Client: The target is an excisionase from Sphingomonadales: MGTTSTIEPIALPPKMAFAAIGVGVTKGYELIAAGELETFKIGRATRITTSSIKALVARRLEAQSKDAA
The starting design is an antibody Fv: VH: QVQLQESGPGLVKPSETLSLTCSVSGASMRSYQWIWIRQPAGKGLEWIGRFNKNLNANYNPSLRSRVTMSVDTSKNQFSLKLTSVTAADTAVYYCARDNFDLEDDKMDVYWGQGTLVTVSS VL: DIQMTQSPATLSASVGDRVSITCRASQSLFGMVAWYQQKPGKAPKLLIYKASNLASGVPSRFSGSGSGSEFTLTISSLQPDDFAIYYCQQLQDEPFTFGQGTKVEIK

Structure prediction before any mutation:
């Protein structure tokens, strides 16, 4: 998939962010409260940064490596 | 044991900047959330903002134009600045560490003892 | 912002009473509600998180319940140590707002 025709998201609505990491809505809001996902507002709309989604994945992979070691 | 202690001037003049530091012992600053909360005398609690687990700051929109938080991991400290203060900013200021461990489904919150900041001429 | 409204503002009760405090959110929540106890001159203490989970070291006479927009803290048999101010907090969406507090005092 090239980058020629679309801009990759840098922020997502909550439902799309949760779907991107394969969690339901309850777990998604737990992640926000726990500070694992970063949010900001556009008006009343909450958005989740894709950088925080990637950071979450990286942290979970790092934790998995420590448990395996 | 994790301990948090607020420090800073107890008296600030109107229109000046309120500046507080929370010193943390017993824990690394990464992988936890770091929070400022305040409470005016005889009133409820107001959430000021947090550093999330990536140490990025988020602020209460009602204070966002006047508030800045910073962290110094080498000193195990995080700080609060609130500009252009008025008497309405007189309150006890608390720092806190939040750990919501989703693997264990456990939440712990460690609060500092609080420090009173009075805004007065 | 999500508003959290507690009731009652003041609750007079006797040792041994069962008391309940209600917190109503201005929108439906997915259970991200915490309850705190605060005594004079002290920082708040976490009692309940995620609406119904008892925090470490908290006596079992404290319990939390509710879903959607209405949440309840219950003390099954009030003890002398329980006379304090209680706050709810929503942790669903920033700013993570508190209720205005409920004072539980001796009847």
């Amino acid at each position: 998939m090239g980058t020629t025709s679309t801009i990759e998201p840098i922020a997502l609505p909550p439902k799309m962010a949760f779907a991107a990491i394969g969690v339901g809505v309850t777990k998604g809001y737990e992640l926000i409260a726990a500070g694992e996902l970063e949010t900001f507002k556009i008006g009343r709309a909450t958005r989740i940064t894709t950088s925080s989604i990637k950071a979450l994945v990286a942290r979970r992979l790092e934790a998995q490596s420590k448990d395996a070691a | 044991q994790v301990q948090l202690q607020e420090s800073g001037p107890g008296l600030v003049k109107p229109s000046e900047t309120l500046s507080l530091t929370c010193s943390v012992s017993g824990a690394s600053m990464r992988s936890y959330q770091w929070i400022w909360i305040r409470q005016p005398a005889g009133k409820g609690l107001e959430w000021i903002g947090r550093f999330n687990k990536n140490l990025n700051a988020n602020y209460n929109p009602s204070l966002r134009s006047r508030v800045t938080m910073s962290v110094d991991t080498s000193k195990n400290q995080f700080s609060l600045k609130l500009t252009s203060v008025t008497a309405a900013d007189t309150a006890v200021y608390y720092c806190a560490r939040d750990n919501f461990d989703l693997e264990d489904d456990k939440m712990d919150v460690y609060w500092g003892q609080g420090t009173l900041v009075t805004v007065s001429s | 912002d999500i508003q959290m409204t507690q009731s009652p503002a003041t609750l007079s009760a006797s040792v041994g009473d069962r008391v309940s405090i209600t917190c109503r959110a201005s929108q439906s929540l997915f259970g991200m509600v915490a309850w705190y106890q605060q005594k004079p001159g002290k920082a708040p203490k976490l009692l309940i998180y995620k609406a119904s989970n008892l925090a470490s070291g908290v006596p079992s006479r404290f319990s939390g319940s509710g879903s959607g927009s209405e949440f309840t803290l219950t003390i099954s048999s009030l003890q002398p140590d329980d006379f304090a101010i209680y706050y709810c907090q929503q942790l669903q969406d920033e700013p993570f707002t508190f209720g205005q507090g409920t004072k539980v005092e001796i009847k």
How does it sit on the target?

Consultant: The structures and binding effects are all predictions, not measurements, and may be mistaken. Numbering runs sequentially along each chain.

The heavy chain cups the end of a target helix and the loop after it. Heavy Gln33 and Arg50 hydrogen-bond to the target backbone from Ile32 to Gly35, and heavy Phe100 and Leu102 rest against the helix. Heavy Asn52, Lys53 and Asn56 meet the acidic loop carrying target Glu36 and Glu38. Light Phe30, Met32 and Gln92 surround target Tyr29, while light Lys50 and Asp93 form salt bridges with target Glu30 and Lys41, respectively.

Client: What does heavy Leu102Lys + light Asp93Leu do?

Consultant: Predicted affinity decreases sharply, so the starting design remains the current lead. Heavy Leu102 lies against target Glu30, Leu31 and Ala34, and light Asp93 bonds with target Lys41 and Thr46. The variant cannot be placed reliably, so its contacts are unknown. Putting a charge on a partly nonpolar patch and removing a salt bridge could both hurt.

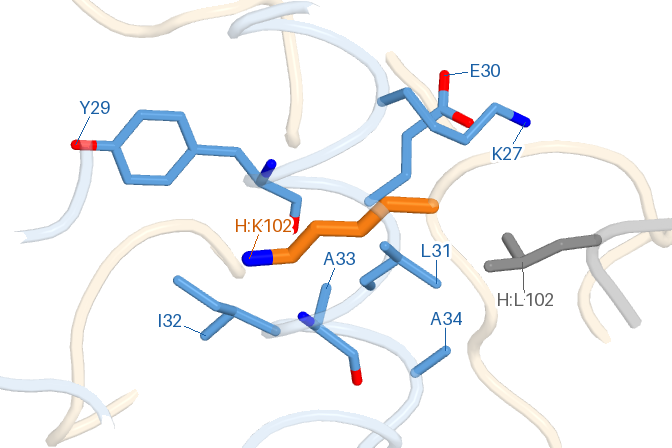
Heavy Leu102Lys, overlaid on the earlier pose near target Glu30, Leu31 and Ala34, with the old side chain gray, the new one orange and target residues blue. Dashes in these pictures mark polar contacts in a single prediction; the description keeps to bonds found in a majority of the models.

Client: And heavy Asn52Asp + Lys53Gln?

Consultant: By the model, this variant is far less likely to bind. In the lead, heavy Asn52 hydrogen-bonds to target Glu38, and heavy Lys53 pairs with target Glu36. No dependable structure emerges, but adding a negative charge and removing a positive one probably suits this acidic loop poorly.

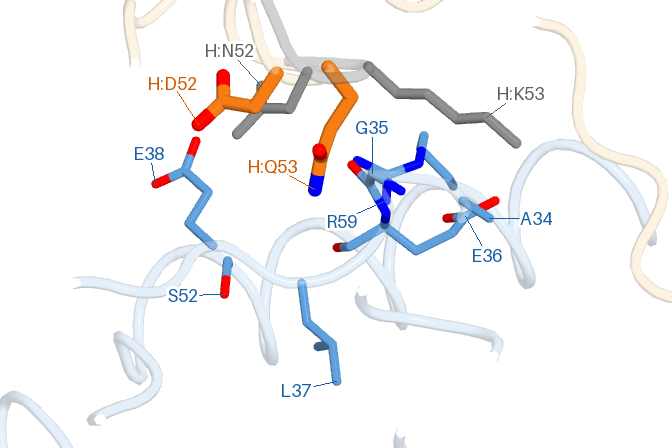
Heavy Asn52Asp + Lys53Gln, overlaid on the earlier pose beside target Gly35, Glu36 and Glu38.

Client: What about heavy Asn56Arg + Glu103Asp?

Consultant: Predicted affinity increases, and this becomes the current lead. Heavy Arg56 forms a salt bridge with target Glu38 where asparagine offers a hydrogen bond, and heavy Asn54 gains a hydrogen bond to the same glutamate. Heavy Asp103 pairs with target Arg60, whereas Glu103 has no lasting partner. Both substitutions match opposite charges, so either or both may account for the gain.

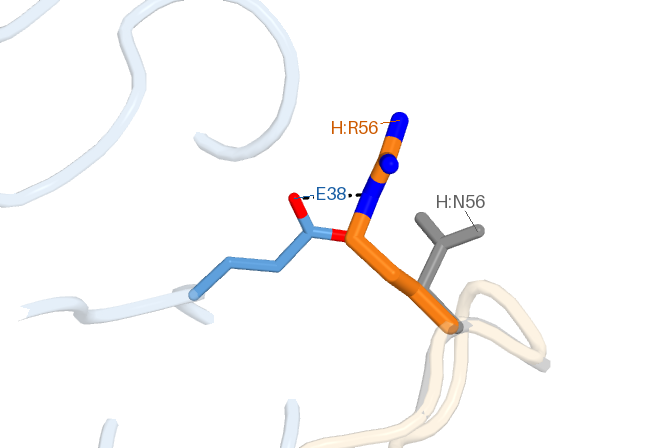
Heavy Asn56Arg beside target Glu38.

Client: How does heavy Gln33Thr + light Phe30Asp fare?

Consultant: There is a large decrease in predicted affinity, and the variant has no trustworthy pose. Threonine may be too short to replace the hydrogen bonds from heavy Gln33 to the backbone of target Ala33 and Ala34. Aspartate is also an unlikely stand-in for the light Phe30 ring against target Val25 and Tyr29.

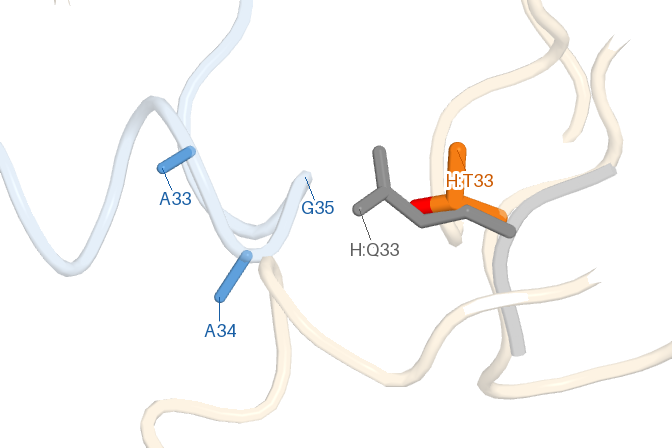
Heavy Gln33Thr, overlaid on the earlier pose at target Ala33, Ala34 and Gly35.

Client: What happens with heavy Ser31Gly + heavy Asn58Tyr + light Gln92Lys?

Consultant: The model makes it more likely to bind, and all three carry forward. Heavy Tyr58 keeps the hydrogen bond to the backbone of target Thr39 and adds one to Glu38. Light Lys92 lies against target Tyr29 as glutamine does, and heavy position 31 makes no stable contact either way. Nearby, heavy Phe100 gains contact with target Ala33, while heavy Asn54 loses its bond to target Arg59. No single substitution can take the credit.

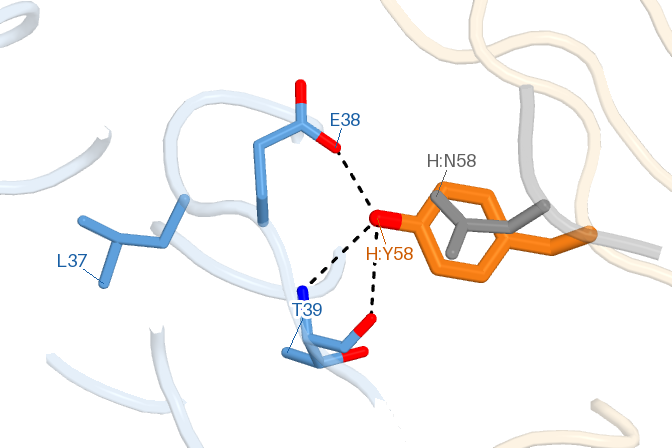
Heavy Asn58Tyr beside target Leu37, Glu38 and Thr39.

Client: And heavy Gln33Asn + Asp103Tyr?

Consultant: Predicted affinity decreases greatly. Heavy Gln33 now bonds to the backbone of target Ala33 and Gly35, but the shorter asparagine bonds only to that of Ala34. Heavy Tyr103 gives up the salt bridge with target Arg60 and merely grazes Ala63 and Asp67. Either loss could matter.

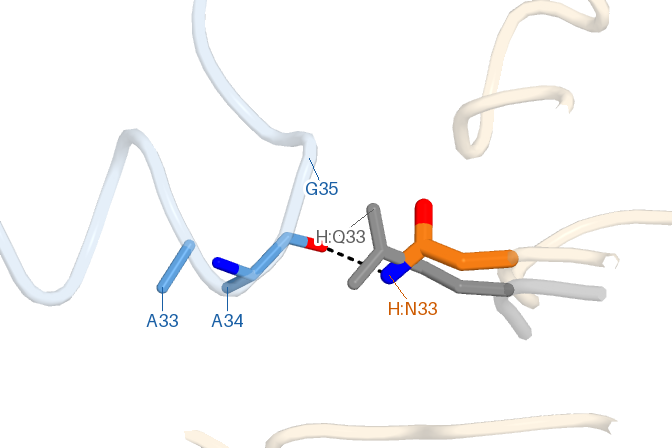
Heavy Gln33Asn at target Ala33, Ala34 and Gly35.

Client: What of light Phe30Trp + Phe96Met?

Consultant: This one is less likely to bind, by the model. Light Trp30 covers target Val25 and Tyr29 just as phenylalanine does, so its extra bulk finds no new partner. Light Met96 loses a faint contact with target Ala33, and heavy Gln33 loses its bond to target Gly35, which may contribute.

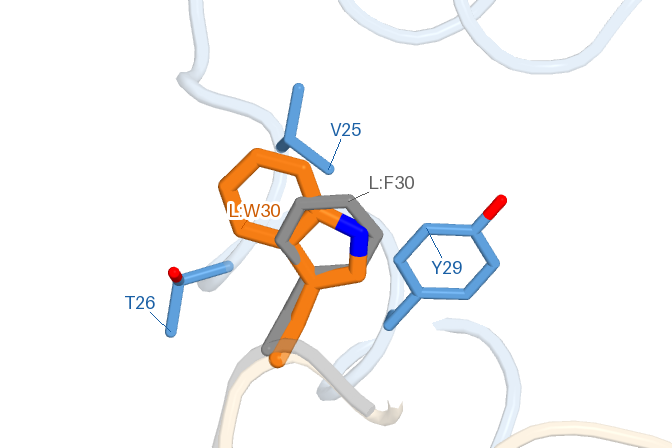
Light Phe30Trp beside target Val25, Thr26 and Tyr29.

Client: How about heavy Gln33Tyr + heavy Phe100Ile + light Leu91Met?

Consultant: A steep decrease in predicted affinity follows, and the binder shifts on the target. Heavy Tyr33 bonds to the backbone of target Ile32 and Gly35, but heavy Arg50 loses its backbone bonds and heavy Lys53 its salt bridge. Heavy Ile100 still covers target Ala33 and Ala34, while light Met91 loses only marginal contacts. The bulky tyrosine may displace its neighbours, though its effect is not isolated.

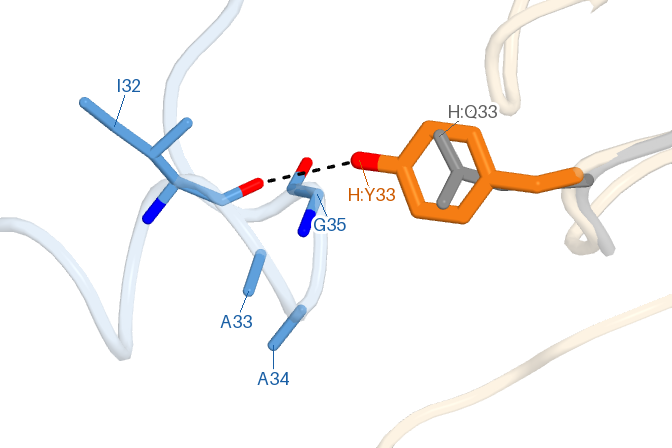
Heavy Gln33Tyr at target Ile32 through Gly35, with the earlier binder overlaid on the new pose.

Client: What does heavy Tyr58Asn + Asp98Glu give?

Consultant: Predicted affinity is essentially unchanged, and the current lead stays. Heavy Asn58 keeps the bond to the target Thr39 backbone but not the one to Glu38, and heavy Glu98 newly brushes target Ala33. That suggests tyrosine's extra bond is dispensable, unless the glutamate compensates.

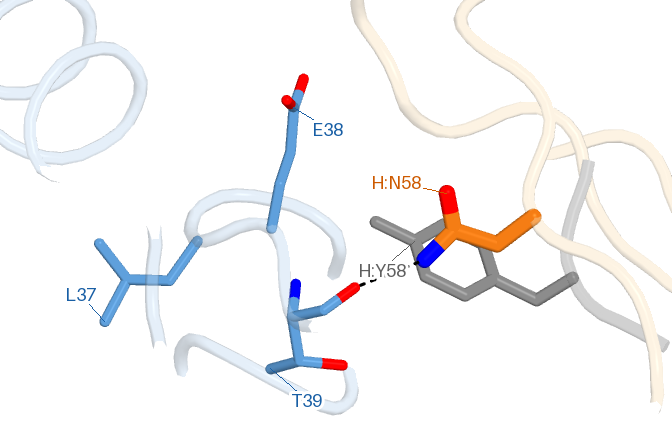
Heavy Tyr58Asn beside target Leu37, Glu38 and Thr39.

Client: And light Phe30Tyr + Glu94Gln?

Consultant: Predicted affinity increases, making this the current lead. Light Tyr30 retains contact with target Val25 and Tyr29 and also reaches Thr26. Light position 94 keeps a backbone hydrogen bond to target Lys41 with either residue. The wider ring contact is a plausible reason, but removing the negative charge may also help.

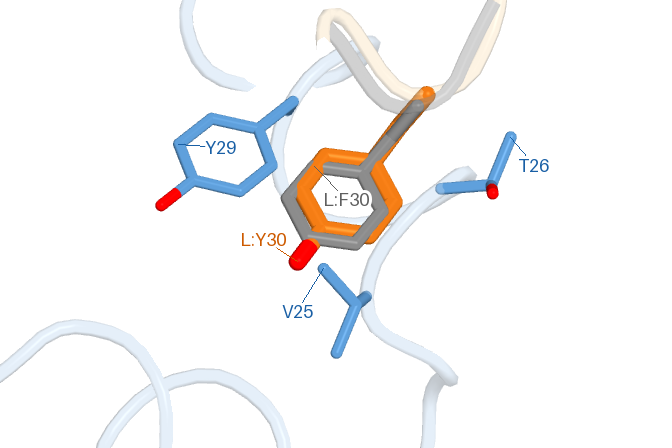
Light Phe30Tyr beside target Val25, Thr26 and Tyr29.

Client: What about light Lys92Phe + Phe96Val?

Consultant: Binding becomes much less likely, by the model. Light Phe92 still meets target Tyr29, while light Val96 loses the glancing contact with target Ala33. Heavy Arg50 also loses its bond to target Ile32, and heavy Gln33 its contact with target Ala34. Light Phe96 may support these neighbours, since its replacement by methionine also accompanies a disturbed heavy Gln33.

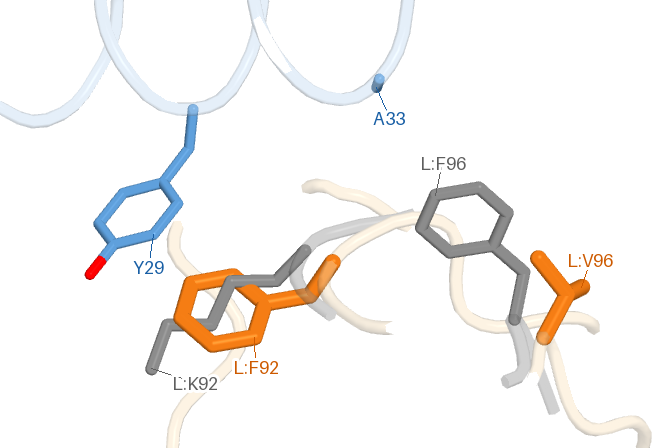
Light Lys92Phe + Phe96Val near target Tyr29 and Ala33.

Client: How does heavy Tyr58Phe + light Lys92Leu do?

Consultant: Its predicted affinity decreases. Without the hydroxyl, heavy Phe58 leans on target Glu38 but bonds to neither it nor Thr39. Light Leu92 stays against target Tyr29. The Thr39 bond, which both asparagine and tyrosine supply, may be what counts, though losing the lysine could matter too.

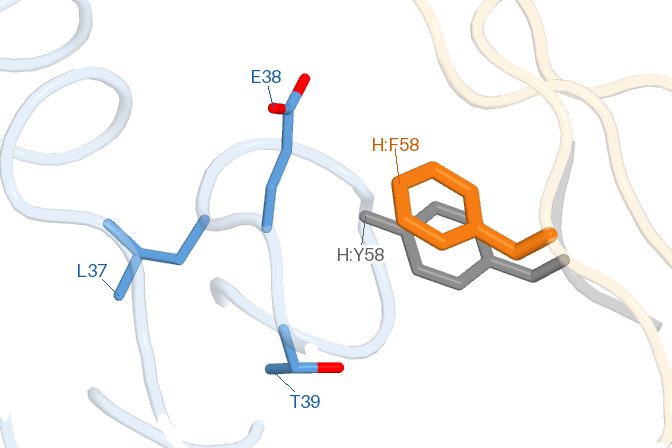
Heavy Tyr58Phe beside target Leu37, Glu38 and Thr39.

Client: And heavy Arg56His + heavy Asp103Glu + light Tyr30Gln?

Consultant: The model finds this variant less likely to bind. Heavy Glu103 loses the salt bridge with target Arg60 despite keeping its charge, and light Gln30 no longer reaches target Thr26. Heavy His56 hydrogen-bonds to target Glu38, which Arg56 only rests against in the current lead. The losses seem to outweigh that and a few gains elsewhere.

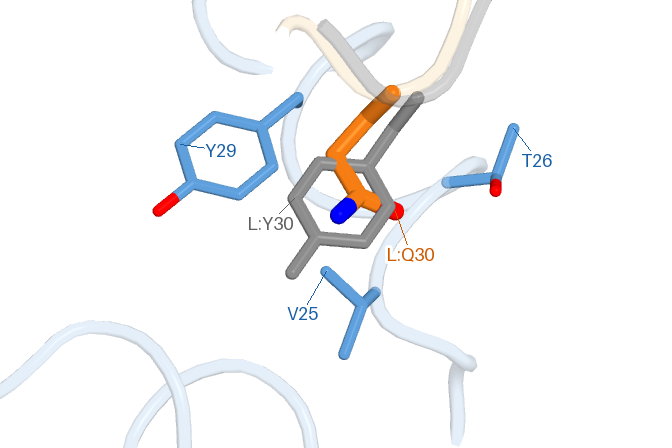
Light Tyr30Gln beside target Val25, Thr26 and Tyr29.

Client: What happens with heavy Gln33Val + Arg50Ser + Asp105Glu?

Consultant: Predicted affinity decreases substantially. Neither heavy Val33 nor Ser50 keeps the backbone bonds at the end of the target helix: valine's side chain cannot hydrogen-bond, and serine's is probably too short. Heavy Glu105 gains a salt bridge with target Lys27 but, like aspartate, sits near the similarly charged target Glu30.

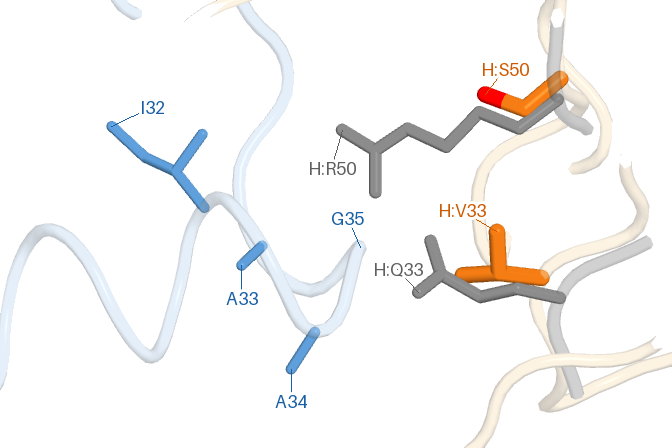
Heavy Gln33Val + Arg50Ser at target Ile32 through Gly35.

Client: What about heavy Arg50Leu + Arg56Asp?

Consultant: It is far less likely to bind, by the model. Heavy Leu50 cannot replace arginine's bonds to the backbone of target Ile32 and Ala33, and heavy Asp56 puts a negative charge beside target Glu38. Heavy Tyr58 also loses its bond to target Thr39. Lost bonds and repulsion probably both contribute.

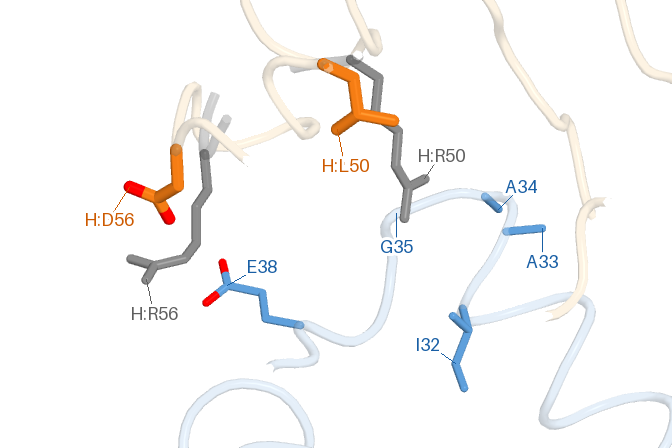
Heavy Arg50Leu + Arg56Asp near target Ile32, Ala33 and Glu38.

Client: Which design comes out best overall?

Consultant: The current lead, whose predicted affinity is far above that of the start. It carries heavy Ser31Gly + Asn56Arg + Asn58Tyr + Glu103Asp and light Phe30Tyr + Gln92Lys + Glu94Gln.
Its sequence is: VH: QVQLQESGPGLVKPSETLSLTCSVSGASMRGYQWIWIRQPAGKGLEWIGRFNKNLRAYYNPSLRSRVTMSVDTSKNQFSLKLTSVTAADTAVYYCARDNFDLDDDKMDVYWGQGTLVTVSS VL: DIQMTQSPATLSASVGDRVSITCRASQSLYGMVAWYQQKPGKAPKLLIYKASNLASGVPSRFSGSGSGSEFTLTISSLQPDDFAIYYCQQLKDQPFTFGQGTKVEIK

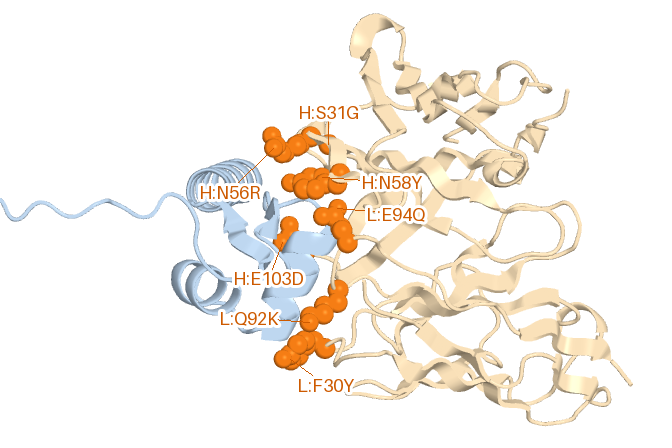
The whole final complex, with the target pale blue, the binder pale orange and side chains that differ from the start as orange spheres.

Client: So what does this target want from a binder?

Consultant: The substitutions all come in groups, so preferences at single positions are inferences. Above all, the predictions favor long hydrogen-bond donors, heavy Gln33 and Arg50, reaching the target backbone from Ile32 to Gly35. Every variant that replaces either shows a large decrease in predicted affinity.

Facing target Glu36 and Glu38, they favor positive or neutral polar side chains, as in heavy Asn52, Lys53 and Arg56, with tyrosine or asparagine at heavy 58 to bond to target Thr39. Aspartate at heavy 103 pairs with target Arg60 where glutamate does not. Along the helix, they favor nonpolar heavy Phe100 and Leu102, and light Tyr30 across target Val25, Thr26 and Tyr29. Light Lys92, Asp93 and Phe96 also appear worth keeping.

They disfavor acids facing the acidic loop, charges at heavy 102 or light 30, nonpolar replacements at light 92, and anything that loosens the hold on the backbone at the end of the helix.